# Fitting a nanobody to the helical face of YgiN

A protein surface that mixes charged and hydrophobic side chains poses a chemical problem. A binder must cover the oily patches without stranding nearby charges, which give up contact with water when buried. The site here, on helices of the quinol monooxygenase YgiN from Breoghania corrubedonensis, set glutamates and a lysine among aromatic and aliphatic residues. All structures and effects described here came from a structure prediction model, and real binding may differ.

Target sequence: MQTEGVVKELFSIVEVDLKPQYREVYLEAARAMIDAHRADPGLIAQAIHVSPTDPGHCIITIAWRDAHALKAHCDSQSLKTFLKETAPFVARPSIMRTYSIEKEQTLL

Starting nanobody: DVQLQESGGGLVQAGGSLRLSCAASGSVPFGFLSGWWRQAPGKEREFVARISWDGSTRLADSVKGRFTISIDSAENTLALQMNRLKPEDTAVYYCFAATDDLYWGQGTQVTVSS

Predicted complex (target, then binder):
């Protein structure tokens, strides 16, 4: 019986390529948006990750209970505001890839 | 060609107030996204406050309720009102403006004595 590690269902990776001088300002804005959504229904987890070797590259990972939660986020005014505020900071439009999670295993 | 210059820093006792101002020497870049960061000795630079084109603001948790950010339309300057200052607020304060490029000021020292 599988009770741990069942991810309910969508996982998104957002790849962000920054103009390097905007890195700190972008990270502040991204963290603020993450904090603002922390209690959203159906948002399981969200984090931003920086590259140790490429200061212009970071990724945002997001886990969703279902497609409704993803759509609500994508349609939110807070995301629209974030994208407008940060558009000058990116070298190119960010790319979100979303995957359905069929099975999760914890391996040690 | 745009230069930002902070003013209003100085030495103040704990519990006191200061008002920082940031002025531009060329085209004024405060119409989109502007704000303040600070850096204490031996620490990483940290976010203080920002104000967006629609007037909305965000402040760091450590300064909420004590600091206020604004744009003075008549003077075309960015301001940071700092009340109930604490020794932990001691830092060099930098203004920034982000448009199609990112501009930083040279910094102004704020020292809060206990």
């Amino acid at each position: 019986m599988q009770t741990e590690g069942v991810v309910k269902e969508l996982f998104s990776i957002v790849e962000v390529d920054l103009k390097p001088q905007y890195r700190e300002v972008y990270l502040e804005a991204a963290r603020a948006m993450i904090d603002a959504h922390r209690a959203d229904p159906g948002l399981i987890a969200q984090a931003i990750h920086v590259s140790p070797t490429d200061p212009g590259h970071c990724i945002i990972t997001i886990a969703w209970r279902d497609a409704h939660a993803l759509k609500a986020h994508c349609d939110s005014q807070s995301l629209k505001t974030f994208l407008k505020e940060t558009a000058p900071f990116v070298a190119r439009p960010s790319i979100m890839r979303t995957y359905s999670i069929e099975k999760e295993q914890t391996l040690l | 060609d745009v230069q930002l210059q902070e003013s209003g820093g100085g030495l103040v006792q704990a519990g006191g107030s200061l008002r920082l101002s940031c002025a531009a020497s060329g085209s004024v870049p405060f119409g989109f996204l502007s704000g303040w960061w600070r850096q204490a000795p031996g620490k990483e630079r940290e976010f203080v406050a920002r104000i967006s084109w629609d007037g909305s603001t965000r402040l760091a948790d450590s300064v909420k309720g004590r600091f206020t950010i604004s744009i003075d339309s008549a003077e075309n300057t960015l301001a940071l009102q700092m009340n109930r200052l604490k020794p932990e607020d001691t830092a060099v304060y930098y203004c920034f403006a982000a448009t199609d490029d990112l501009y930083w000021g040279q910094g102004t020292q704020v020292t809060v004595s206990s």

Residues are numbered sequentially along each chain, not by an antibody scheme. In the starting model, the nanobody's CDR1 lay against the target's K84, E85, P88 and F89, while CDR2 reached E28, A32, K84 and E85. CDR3 met the target's Y22 and F89, and framework residues covered its E24, V25 and E28. Each trial placed one or more mutations in the best nanobody so far, called the parent.

## CDR2 and the target's glutamates

Trial 1 changed W to S at position 53, and predicted affinity held steady. In CDR2, the tryptophan had packed on the target's K84 and E85. Serine hydrogen-bonded to E85 instead, through both backbone and side chain. Elsewhere, the binder's D101 gained a hydrogen bond to the target's Y22, while its R50 lost a salt bridge to E85. Gains and losses apparently cancelled, and the parent was kept.

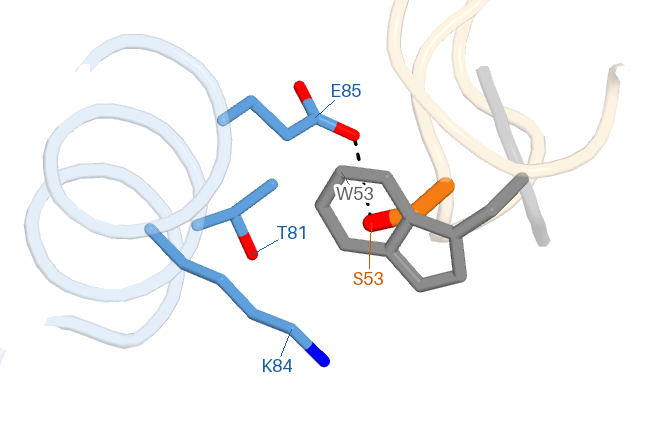
W to S at position 53 is shown near the target's T81, K84 and E85, with the old side chain gray, the new one orange and target residues blue. Here and below, any dashes link polar atoms that lie close in one sampled model; the text follows the consensus of the predictions, so the two can differ.

With R to K at position 50, in trial 2, predicted affinity fell sharply. This CDR2 arginine had packed on the target's E28 and formed salt bridges with both E28 and E85. The variant could not be placed reliably, so its contacts were unknown. Lysine keeps the charge, but its shorter reach and single amino group may have been a poor substitute for arginine's broad guanidinium group.

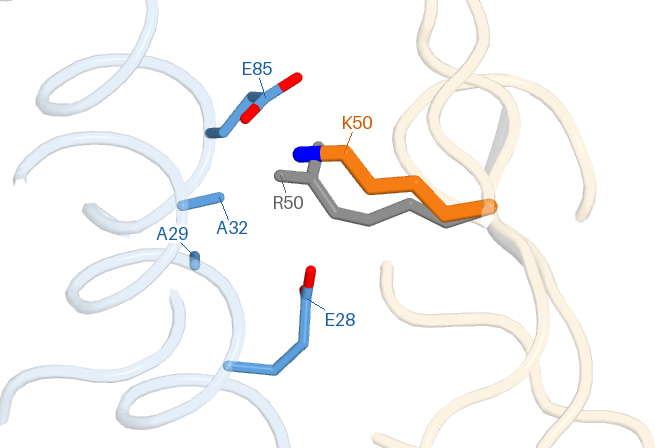
R to K at position 50 is overlaid on the parent's pose, near the target's E28 and E85.

Trial 3 tried W to Y at position 53 and left predicted affinity essentially unchanged. Tyrosine preserved the packing on the target's K84 and E85 and also touched T81. Since serine had done about as well, this position seemed not to need a large ring. Tryptophan stayed.

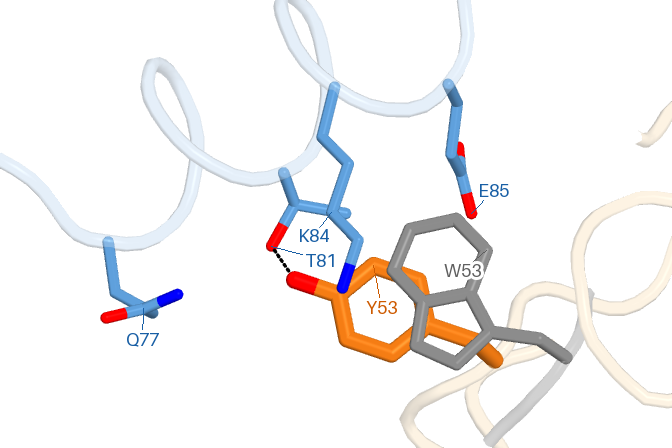
W to Y at position 53 appears beside the target's T81, K84 and E85.

Trial 4 combined W to R at position 53, T to F at position 99 and L to S at position 102, a set expected to reduce affinity greatly. In the parent's CDR3, T99 had only grazed the target's Y22 and P88, whereas L102 packed on Y22 and bonded to it through the backbone. Serine would offer less hydrophobic cover there, but no dependable pose emerged, and no single mutation could be blamed.

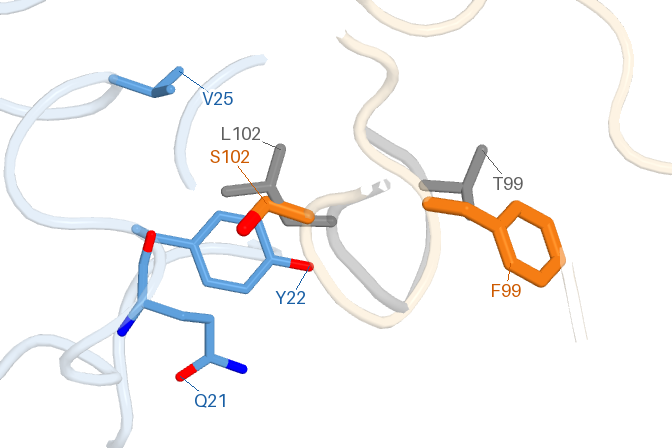
L to S at position 102 and T to F at position 99 are overlaid on the parent's pose, with the target's Q21, Y22 and V25.

## CDR1, CDR3 and the surface around F89

In trial 5, L to Y at position 33 raised predicted affinity. The CDR1 leucine had packed only on the target's F89, while tyrosine reached V25, E85 and F89. A longer aromatic side chain with a polar tip plausibly suited this boundary between hydrophobic and charged surface. The binder's T99 also gained a backbone hydrogen bond to the target's Y22, although its R50 lost both packing and salt bridge with E28. This variant became the parent.

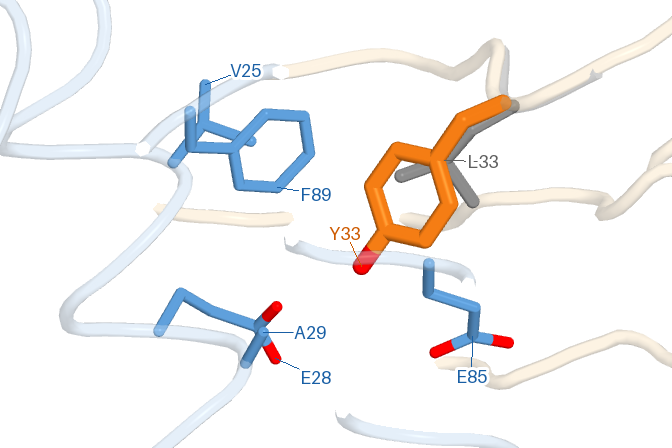
L to Y at position 33 is shown among the target's V25, E85 and F89.

Trial 6 introduced R to Q at position 58, A to L at position 98 and L to V at position 102, and predicted affinity fell steeply. The parent's R58 had paired with the target's E28 and packed on A32, its A98 rested on F89, and its L102 covered Q21 and Y22. Lost charge, crowding at F89 or thinner packing could each have mattered, but the model found no trustworthy arrangement to distinguish them.

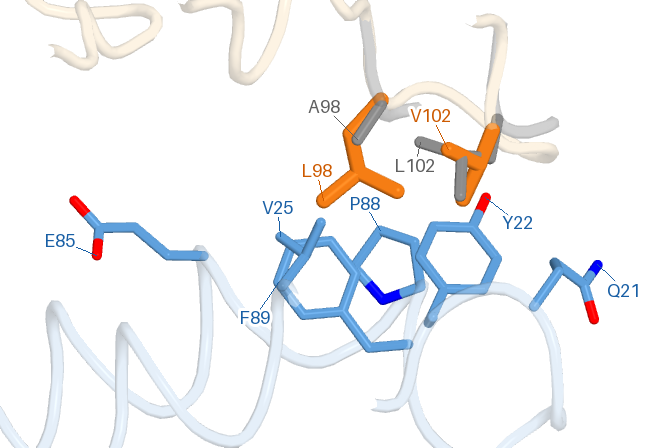
L to V at position 102 and A to L at position 98 are overlaid on the parent's pose, near the target's Q21, Y22 and F89.

Together, F to H at position 32, G to D at position 55 and T to G at position 99 were expected to enhance affinity in trial 7. In CDR1, histidine retained phenylalanine's packing on the target's E85 and P88 and added a hydrogen bond to the backbone of E85, something a phenyl ring cannot do. Position 55 in CDR2 made no lasting contact before or after, and G99 kept the backbone bond to the target's Y22. The new bond was a plausible contributor, though no mutation was tested alone. All three passed into the new parent.

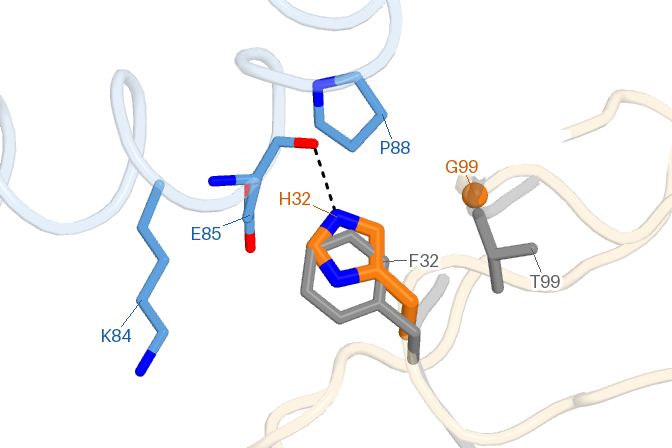
F to H at position 32 and T to G at position 99 are shown with the target's K84, E85 and P88.

## The loops facing E85 and Y22

Trial 8 replaced S with N at position 52, and predicted affinity fell a long way. The CDR2 serine had hydrogen-bonded to the target's E85 and packed on it, but asparagine kept only the packing. The binder's H32 also lost its hold on E85 and P88, and R50's return to E28 did not compensate. The larger side chain probably disturbed a close fit that involved both loops.

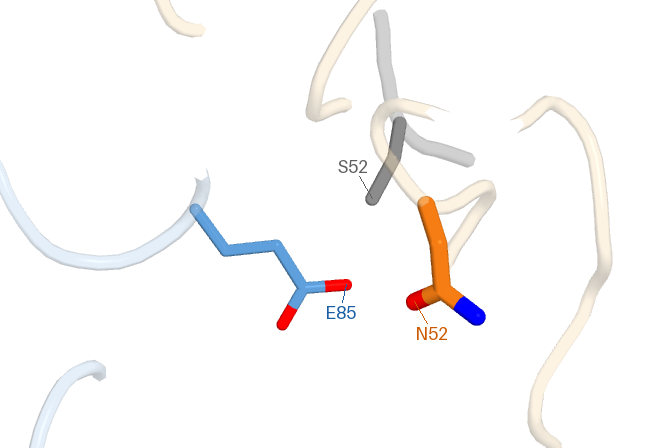
S to N at position 52 is shown next to the target's E85.

Trial 9 brought together Y to L at position 33, S to N at position 52 and G to N at position 99, with a large fall in predicted affinity. No reliable complex was obtained. The set removed the tyrosine spanning the target's V25, E85 and F89 and repeated the costly change beside E85, so it said little about N99 itself.

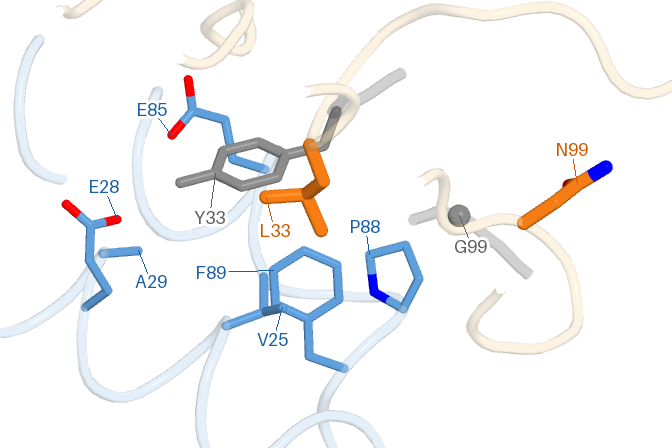
Y to L at position 33 and G to N at position 99 are overlaid on the parent's pose, with the target's V25, E85, P88 and F89.

G to Y at position 99, the sole mutation in trial 10, was expected to reduce affinity severely. Glycine's backbone had bonded to the target's Y22, whereas tyrosine merely brushed P88. The binder's neighboring D100 lost its own backbone bond to Y22, and new packing of L102 on the target's V25 did not make up for it. The ring may have pushed CDR3 out of the shape that presented its backbone to Y22.

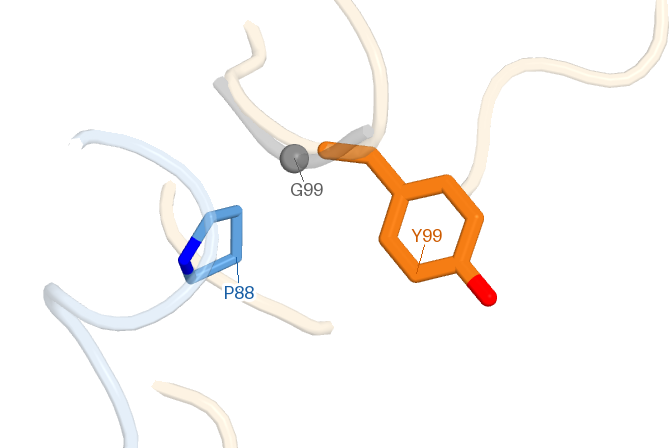
G to Y at position 99 is shown near the target's P88.

Predicted affinity fell heavily in trial 11, which made Y to R at position 33, S to E at position 52 and D to G at position 101. The variant's placement was uncertain. Judging from the parent, it could have put a positive charge on the target's V25 and F89, set a repelling carboxylate beside E85, and loosened the CDR3 backbone at Y22.

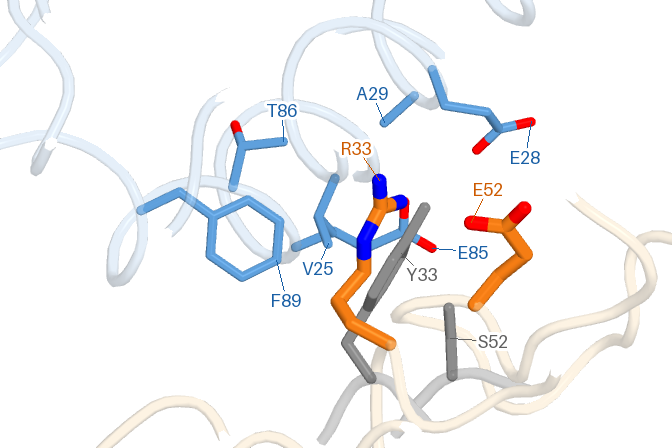
Y to R at position 33 and S to E at position 52 are overlaid on the parent's pose, near the target's V25, E85 and F89.

For trial 12, the mutations were R to S at position 58, G to E at position 99 and D to P at position 101, and predicted affinity was far lower. S58 lost the salt bridge to the target's E28 and scarcely reached A32. E99 kept its backbone bond to the target's Y22, but positions 100 and 101 lost theirs. Proline has no amide hydrogen and constrains a loop, which could explain those losses, though its effect was not isolated.

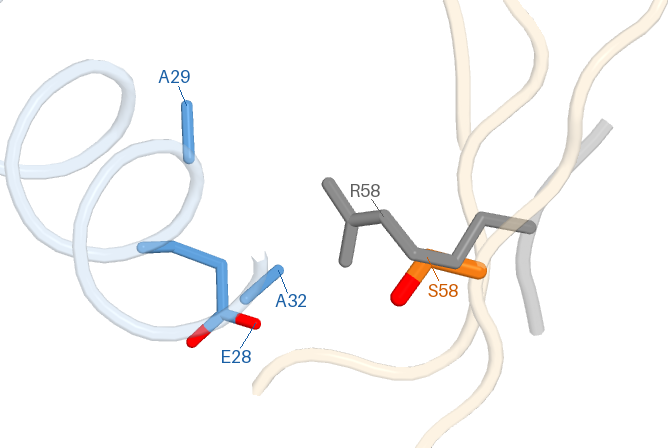
R to S at position 58 is shown with the target's E28, A29 and A32.

Trial 13 changed Y to E at position 33, F to Y at position 96 and L to P at position 102, which was expected to reduce affinity markedly. The parent's F96, in CDR3, had made only glancing contact with the target's V25. The other changes would bring an acid near the target's E85 and stiffen the backbone at Y22, but without a credible pose these remained possibilities.

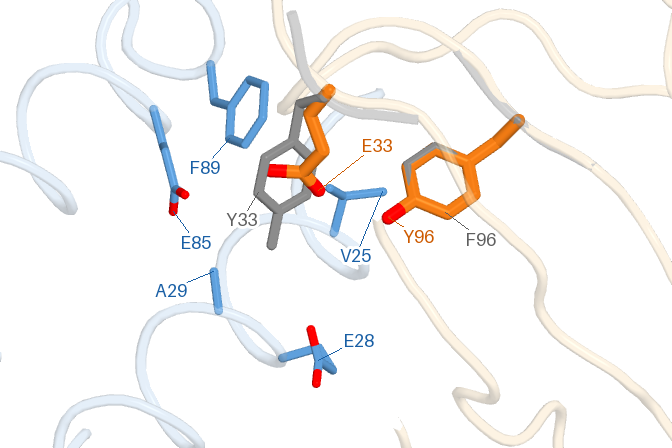
Y to E at position 33 and F to Y at position 96 are overlaid on the parent's pose, with the target's V25, E85 and F89.

## CDR2 from A32 to K84

After R to Y at position 58, in trial 14, predicted affinity stayed about level. Tyrosine kept the packing on the target's A32 but gave up the salt bridge to E28. The binder's R50 took over, packing on E28 and pairing with its charge, which suggested that either arginine could serve this glutamate. The parent was retained.

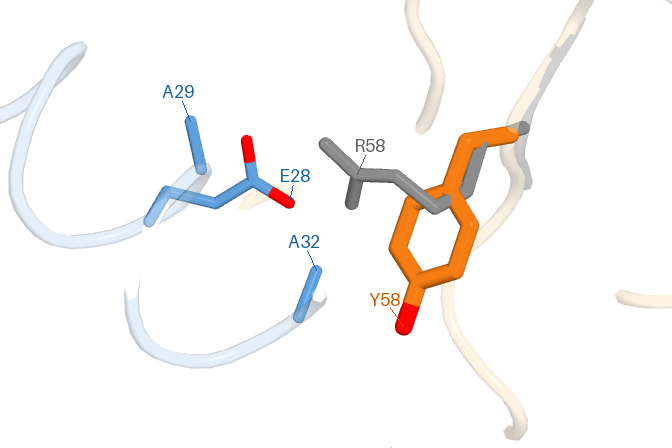
R to Y at position 58 appears beside the target's E28, A29 and A32.

Trial 15 joined S to H at position 52, W to Y at position 53 and G to F at position 99, and predicted affinity fell far below the parent's. The model could not settle on a pose. Y53 had been tolerated in the starting design, so suspicion fell on the rings replacing small residues that had bonded to the target's E85 and Y22.

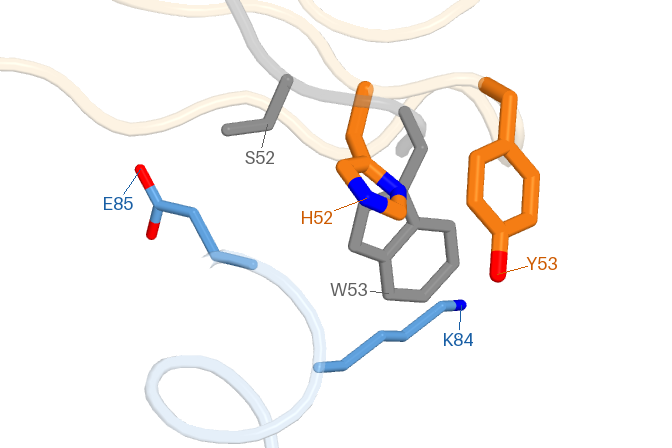
W to Y at position 53 and S to H at position 52 are overlaid on the parent's pose, near the target's K84 and E85.

In trial 16, S to R at position 52, W to D at position 53 and G to L at position 99 were expected to reduce affinity substantially. Again the placement was unreliable. Arginine might have complemented the target's E85 in charge, but was perhaps too large for serine's place. Losing tryptophan's packing on the target's K84, or enlarging position 99, may also have contributed.

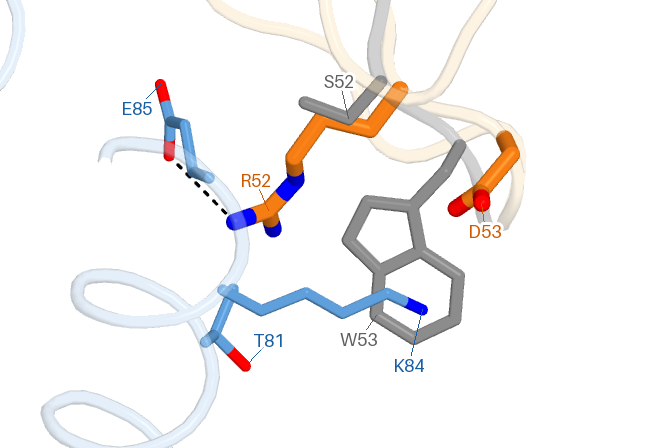
S to R at position 52 and W to D at position 53 are overlaid on the parent's pose, with the target's T81, K84 and E85.

## The interface as a whole

The best design came from trial 7 and carried H32, Y33, D55 and G99. Its interface was modelled with confidence, and its predicted affinity was far above that of the starting nanobody.

Final nanobody: DVQLQESGGGLVQAGGSLRLSCAASGSVPFGHYSGWWRQAPGKEREFVARISWDDSTRLADSVKGRFTISIDSAENTLALQMNRLKPEDTAVYYCFAAGDDLYWGQGTQVTVSS

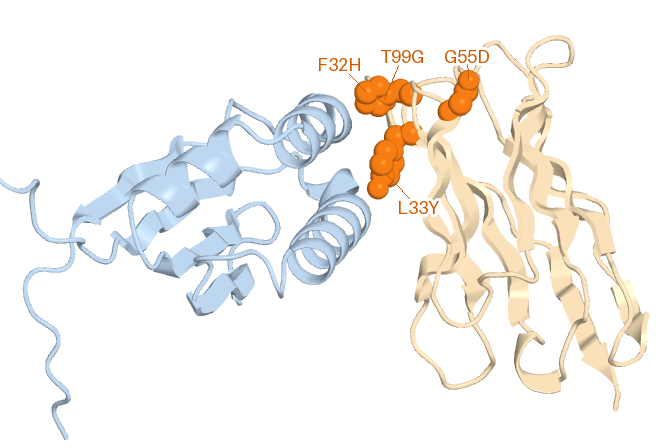
The whole final complex is shown with the target pale blue, the binder pale orange and side chains that differ from the start as orange spheres.

The predictions favored a binder that surrounded the target's E85 with arginine at position 50, a small hydroxyl side chain at 52 and, less certainly, a hydrogen-bonding ring at 32. At binder position 33, they favored tyrosine spanning the target's V25, E85 and F89. The target's Y22 was held by the CDR3 backbone from positions 99 to 102, with glycine at 99 and leucine packing at 102. The framework's W37, F47 and W104 covered the target's E24, V25 and E28, and its R45 paired with E24, though none of these binder residues was varied.

Binder position 53 accepted serine or tyrosine, and 58 accepted tyrosine when R50 partnered the target's E28, all without predicted gain. The clearest changes to avoid were lysine at 50, asparagine at 52 and tyrosine at 99. More tentatively, since the evidence came from combined mutations, the predictions disfavored other large residues at 52 and 99, charge at 33, and proline in the stretch of CDR3 facing the target's Y22.